Tuning a nanobody against a Mammaliicoccus sciuri nuclease-related domain-containing protein

The most distinctive residue at this site is an aspartate in a short loop, met by two arginines of the starting nanobody. It belongs to a nuclease-related domain-containing protein from Mammaliicoccus sciuri. All structures and outcomes here come from computation, not from experiment.

Target sequence: MNKIEYISYLKAIEGRTNLNIDQRKELYINQTGLEGEMYFKAILDTIVDVQYLYNLEIGTSNHIQIDFLVVSSSKIYIFEVKHYTGDWYFEEEYIKCTNSLRYPSPHIQVNKIENNIQSIVNTHNIPREIETFIIFTNSHFNLHGKRPLNQAILLPQELSRVPHLIDTNNQEANQEILNIFKQYESIYSTFYQKDINILEDQVASGLRCPNCRKLFTIVFKKTNITIDVVTVEKI

Starting nanobody: DVQLQASGGGSVQAGGSLRLSCVASQNLDSLRSMGWYRQVPGSQRERVALIQGETIDYAGSVEGRFTISRDNAKNSIYLQMNNLKPEDSAVYYCRAQKQLFYWGQGTQVTVSS

Here is the predicted structure of the unmutated complex.
Amino acid sequence: MNKIEYISYLKAIEGRTNLNIDQRKELYINQTGLEGEMYFKAILDTIVDVQYLYNLEIGTSNHIQIDFLVVSSSKIYIFEVKHYTGDWYFEEEYIKCTNSLRYPSPHIQVNKIENNIQSIVNTHNIPREIETFIIFTNSHFNLHGKRPLNQAILLPQELSRVPHLIDTNNQEANQEILNIFKQYESIYSTFYQKDINILEDQVASGLRCPNCRKLFTIVFKKTNITIDVVTVEKI
Amino acid sequence: DVQLQASGGGSVQAGGSLRLSCVASQNLDSLRSMGWYRQVPGSQRERVALIQGETIDYAGSVEGRFTISRDNAKNSIYLQMNNLKPEDSAVYYCRAQKQLFYWGQGTQVTVSS
């Protein structure tokens, strides 16, 4: 299942099933992650002729997933998107929320990504430096304390800088670079095969309102509109 | 992969008009953008006109003379080129964008003085 199919699956099951607490957390994390990614994608898409890959999965000896890989005439930019809300602190190995949540610091994830991309750049003698950003897209996100010294970070109010970083010169050379990264794309996704184990008979059927997304009372036949894990029954 | 087929090039005298057409192998709504680029030998391709969502962008040198349009039913875009000048002579390429750029074969436009 690729990312677009997985996102379509998540949207298709929204409000259709009774999820346990772990399944609700998984759905919420994926929905909020998607919201952040689509917000940043809209910013990139204001740049005419911008050249980038979205949701690139590289499946060699180490499987990595990259939110945005953007090529300009001088640099390859890697953007890791976080859509956290509330008050957060960087510590050396963690990012912590004031409500007791903590996660491994995003820079550990982005260092792994950067190392894999640098290896490809070296193998193909790509004449571009790599710059990696951790970006936060939720307007209700507040970062407190010191930022990590060796990590570029953009806060929600700083995202307007991104179009100024990215030039669209040398489009043919940039296309060749993107083609190289595309050759490394995994045909077998491991990041979006995460299984929300939902039994077919536990899924409510029906059309959604296009405005509010609430289910209509109409029931439809099972289809292949989304991935095979969602069934729509005939009325 | 997007397949593109461009047509409508040719020779015309200065002040004349030509209409270029490009047919895509996919629904235009599935594409981030479509447009026209041109190239003179020894130079890079330059943007002439681009449709991206609801936005249309023209190169300054062609604004007011060229009009890009789309027909979703035919999966096609068009470039109406009026008041052609010798400096408009180039190979014209149709381009579509999803994640990558996809190019049609060029069509020669020649404007004689």

Numbering is sequential along each chain, with no antibody scheme. The aspartate is target Asp49, and its salt-bridge partners are binder Arg47 in the framework and Arg95 in CDR3. The starting nanobody is our initial working design.

The first variant changes binder Leu100 to Tyr in CDR3, where the leucine rests against Leu178 on a target helix. The change appears highly detrimental to predicted binding. No reliable bound arrangement emerges, perhaps because this loop cannot fit the larger ring against the helix.

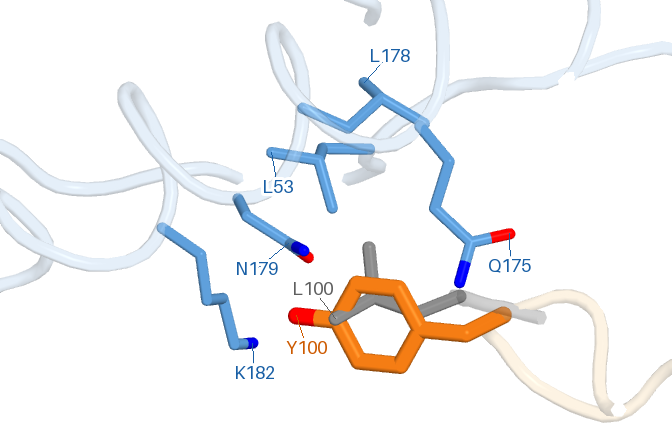
Binder Leu100 (gray) to Tyr (orange), with target Leu53, Gln175, Leu178, Asn179 and Lys182 in blue. In every panel, a dashed line is a polar contact in that particular model; only those that persist from model to model count as bonds in the text.

Next, binder Arg32 to Gly in CDR1 comes with Arg95 to Lys. Arg32 forms a salt bridge with target Asp45 and hydrogen-bonds to the backbone of Asp45 and Ile47, while Arg95 pairs with Asp49. Together the changes greatly weaken modelled binding, leaving the nanobody's placement uncertain. Glycine removes a charge and lysine offers fewer hydrogen bonds than arginine, so either could be responsible.

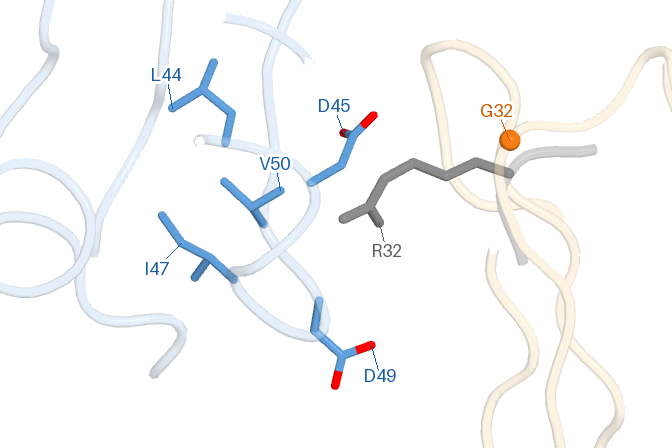
Binder Arg32 to Gly, near target Asp45, Ile47 and Asp49.

Another variant combines binder Arg32 to Ile with Gln52 to His in CDR2. Both original residues hydrogen-bond to the backbone of target Asp45. If tested, this pair is expected to come out behind the working design. There is no dependable complex to inspect. Isoleucine cannot replace arginine's polar contacts, but this variant does not separate the two changes.

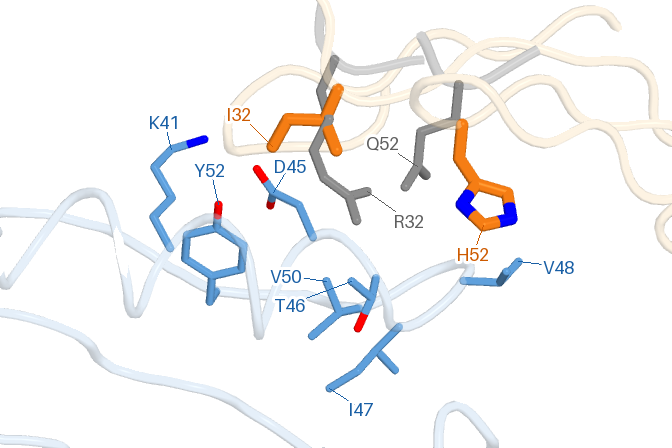
Binder Arg32 to Ile and Gln52 to His, near target Asp45, Thr46, Ile47 and Val48.

Binder Arg32 to His alters only the salt-bridge partner of target Asp45. For this variant, predicted binding strength shrinks, and the binding geometry is unresolved. Histidine is shorter and mostly neutral, which probably makes it a poor substitute beside a carboxylate.

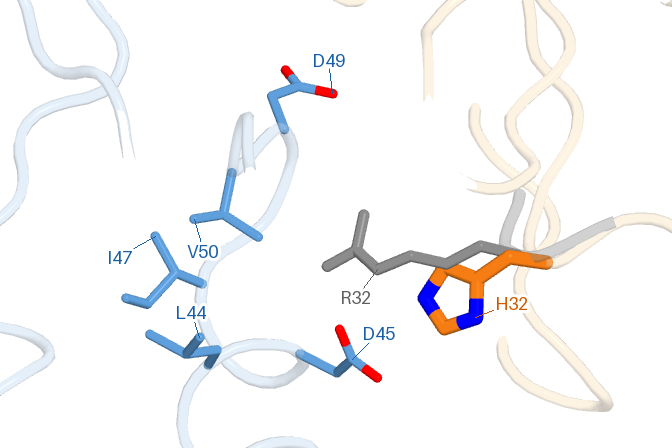
Binder Arg32 to His, beside target Asp45, Ile47 and Asp49.

Back in CDR3, binder Phe101 to Tyr adds a hydroxyl to a ring lying against target Asp49, Gln51 and Gln171. Its backbone also hydrogen-bonds to target Gln175. The addition appears very damaging to computed binding. No trustworthy placement results, and my inference is that the hydroxyl lacks room or a suitable partner.

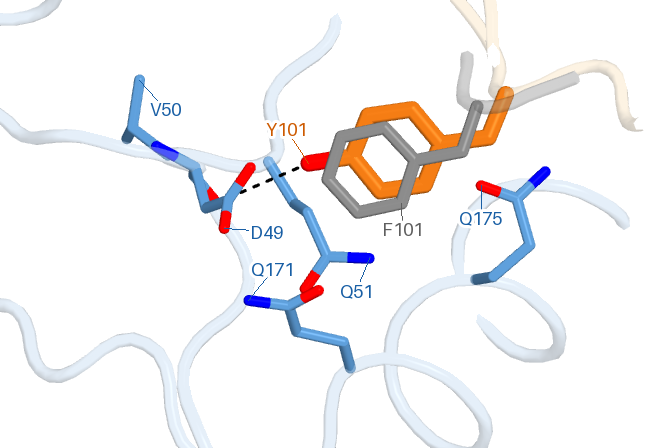
Binder Phe101 to Tyr, among target Asp49, Gln51, Gln171 and Gln175.

Binder Arg32 to Phe puts an aromatic ring where arginine reaches target Asp45 and Ile47. It sharply weakens predicted binding, and no convincing complex forms. Bulk alone seems unable to replace a charged hydrogen-bond donor here.

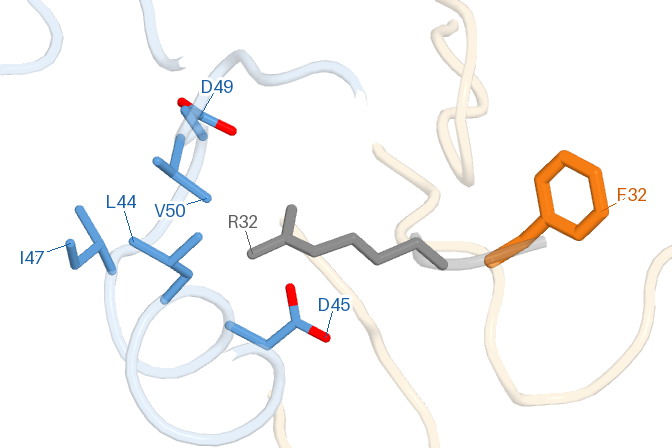
Binder Arg32 to Phe, laid onto the earlier design's pose beside target Asp45, Ile47 and Asp49.

Now binder Gln52 to His is made alone, replacing the glutamine that bonds to the backbone of target Asp45. By prediction, it should come out ahead of the working design. Histidine keeps that bond and also leans on target Val48, so its flat, polar ring may be doing both jobs. Elsewhere, binder Tyr37 loses its hydrogen bond to Asp49, binder Arg47 its contact with Val48, and binder Gln99 its bond to the target's Tyr54 backbone. His52 is carried forward.

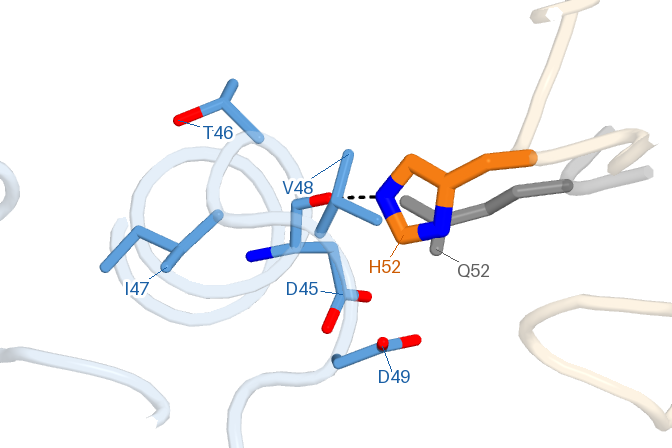
Binder Gln52 to His, with target Asp45, Thr46 and Val48.

In this working design, binder Arg32 has shifted to hydrogen-bond with the backbone of target Val50 and lie against target Tyr52. The next change is Arg32 to Ser, and modelled binding strength shrinks greatly. Serine makes no lasting contact, probably because it is too short in this arrangement. The contacts that binder Tyr37, Arg47 and Gln99 just lost return without compensating, and binder Leu100 loses a contact with target Gln175.

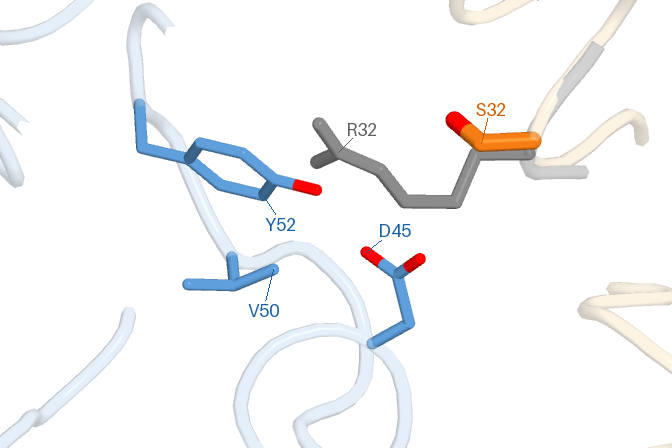
Binder Arg32 to Ser, with target Asp45, Val50 and Tyr52.

Binder Arg95 to Gln swaps a salt-bridge partner of target Asp49 for a neutral amide. This appears strongly detrimental to predicted binding, and the nanobody cannot be placed with any certainty. Charge is the likely reason, although the earlier lysine variant, confounded by its second change, leaves open whether charge alone suffices.

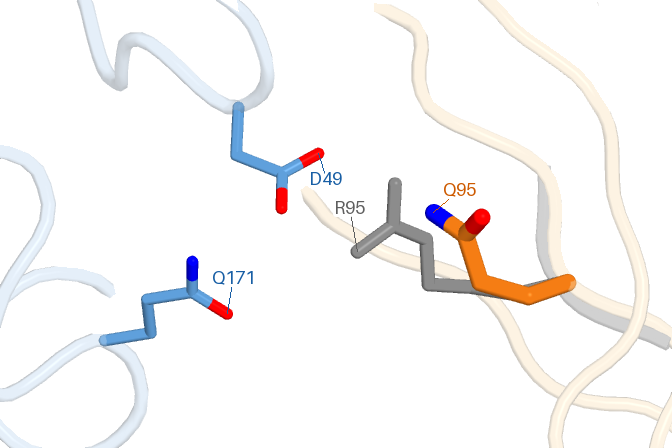
Binder Arg95 to Gln, laid onto the earlier design's pose near target Asp49 and Gln171.

Binder Arg32 to Ser is then paired with Gln99 to Gly in CDR3. The arginine touches target Val50 and Tyr52, while the glutamine sits against target Leu53 and hydrogen-bonds to Lys182. The pair strengthens computed binding. Ser32 now touches target Asp45, and Gly99 makes a backbone-to-backbone hydrogen bond with target Tyr52. Binder His52 also gains contact with Thr46, and binder Leu100 with Leu53. Since serine alone fares poorly, glycine makes the difference in this background, plausibly by letting CDR3 settle against the target strand. Both changes join the working design.

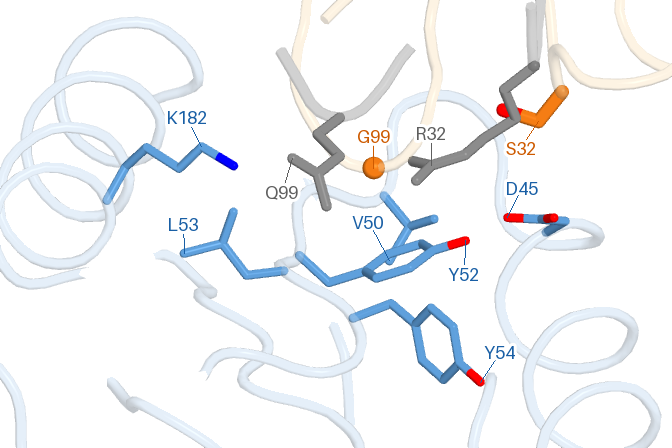
Binder Gln99 to Gly and Arg32 to Ser, with target Asp45, Tyr52, Leu53 and Lys182.

The following variant changes binder Gly99 to Gln and Phe101 to Asn. Glycine holds the backbone bond to target Tyr52, and phenylalanine covers Asp49, Gln51 and Gln171. If tested, it is expected to fall far behind the working design. The nanobody sits differently, with Gln99 against target Tyr184 and Asn101 bonding to the backbone of Gln183 and Glu185 while touching Ile187. Losing the ring, the glycine or both may dislodge CDR3.

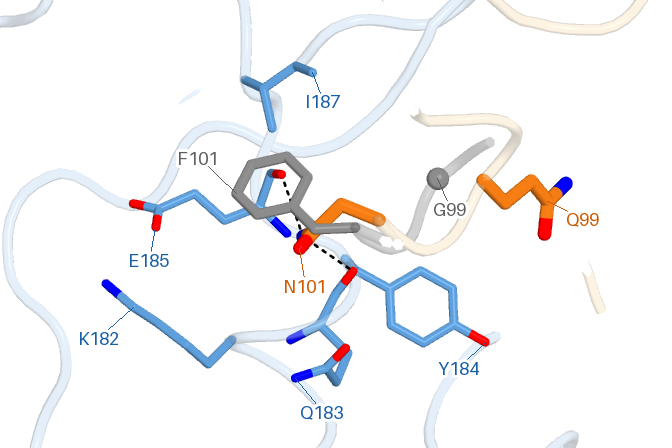
Binder Phe101 to Asn and Gly99 to Gln, with the old binder laid onto the new pose near target Gln183, Tyr184, Glu185 and Ile187.

Binder Leu100 to Asn replaces a side chain that now touches target Leu53, Gln175 and Leu178. Predicted binding strength drops steeply, with no clear bound arrangement. A small polar amide probably suits those two target leucines poorly.

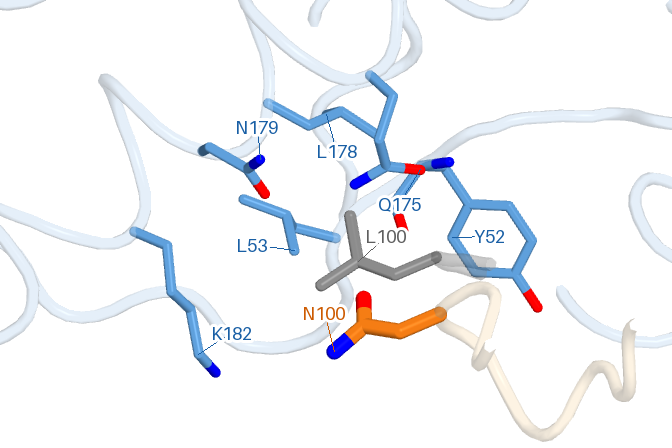
Binder Leu100 to Asn, facing target Leu53, Gln175 and Leu178.

Binder Leu100 to Tyr is tried on the same working design, at that same patch of target Leu53, Gln175 and Leu178. Here it appears beneficial to modelled binding. Tyrosine keeps those contacts, extends to target Asn179 and Lys182, hydrogen-bonds to Asn179, and pairs its backbone with that of target Tyr52. Binder Phe101 also gains packing against Gln175. The identical change fares badly in the starting nanobody, so the intervening changes seem to make room for it, perhaps through the neighbouring glycine. Tyr100 is kept.

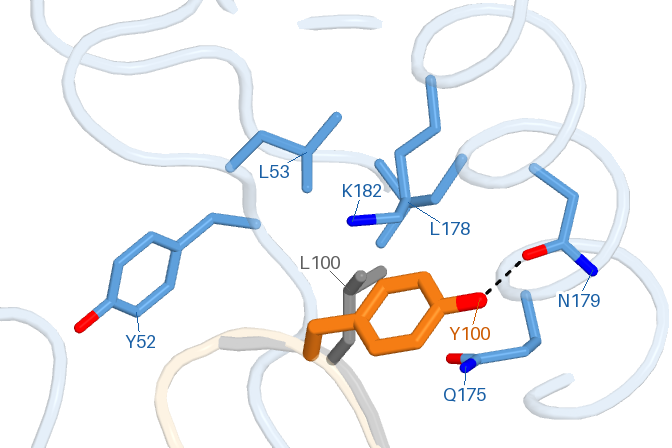
Binder Leu100 to Tyr, with target Tyr52, Leu53, Leu178, Asn179 and Lys182.

Binder Gly99 to Thr is combined with Phe101 to His. The glycine bonds to target Tyr52, and the phenylalanine contacts Asp49, Gln51, Gln171 and Gln175. The combination greatly weakens predicted binding and yields no credible complex. Branched threonine may restrict the loop, or histidine may be too small and polar, and the effects cannot be separated.

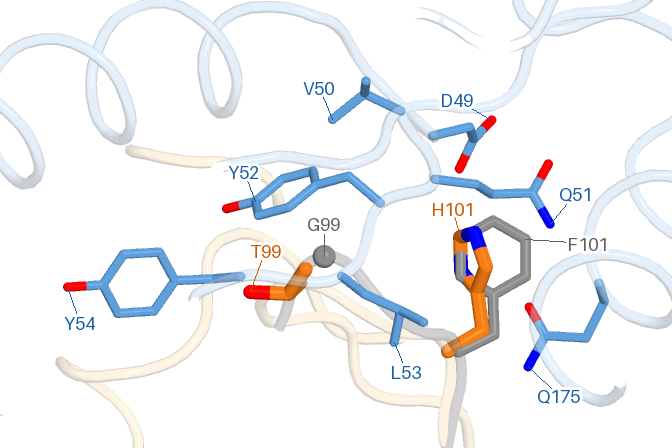
Binder Phe101 to His and Gly99 to Thr, laid onto the earlier design's pose near target Asp49, Gln51, Tyr52 and Gln175.

The best design overall carries Arg32 to Ser, Gln52 to His, Gln99 to Gly and Leu100 to Tyr. It is predicted to bind far better than the start, with a confidently modelled interface.

Final nanobody: DVQLQASGGGSVQAGGSLRLSCVASQNLDSLSSMGWYRQVPGSQRERVALIHGETIDYAGSVEGRFTISRDNAKNSIYLQMNNLKPEDSAVYYCRAQKGYFYWGQGTQVTVSS

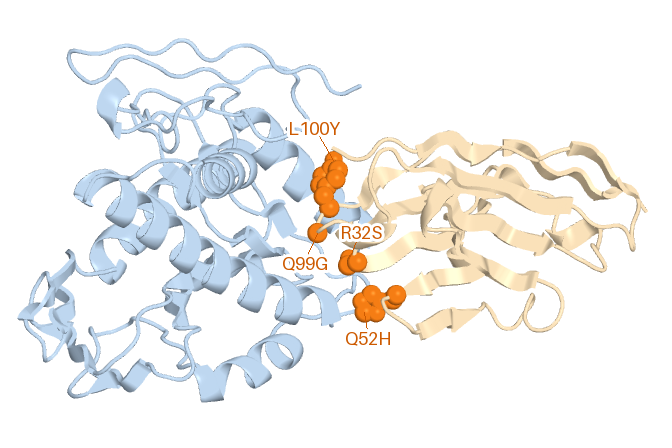
The whole final complex, with the target pale blue, the binder pale orange and side chains that differ from the start as orange spheres.

For this target, the predictions favor positive charge around Asp49, supplied by binder Arg47 and Arg95, though only Arg95 is varied here. At binder position 52 they favor histidine, which bonds to the target's Asp45 backbone while resting on Thr46 and Val48. In CDR3 they favor Gly99 for backbone pairing with target Tyr52, Tyr100 to span target Leu53 and the helix around Leu178, and Phe101 beside target Gln51 and Gln171.

They argue against neutralizing binder position 95, putting a small polar residue at 100, or adding polarity at 101. Context matters too: replacing Arg32 is favored only as serine alongside Gly99, and Tyr100 only once Ser32, His52 and Gly99 are in place.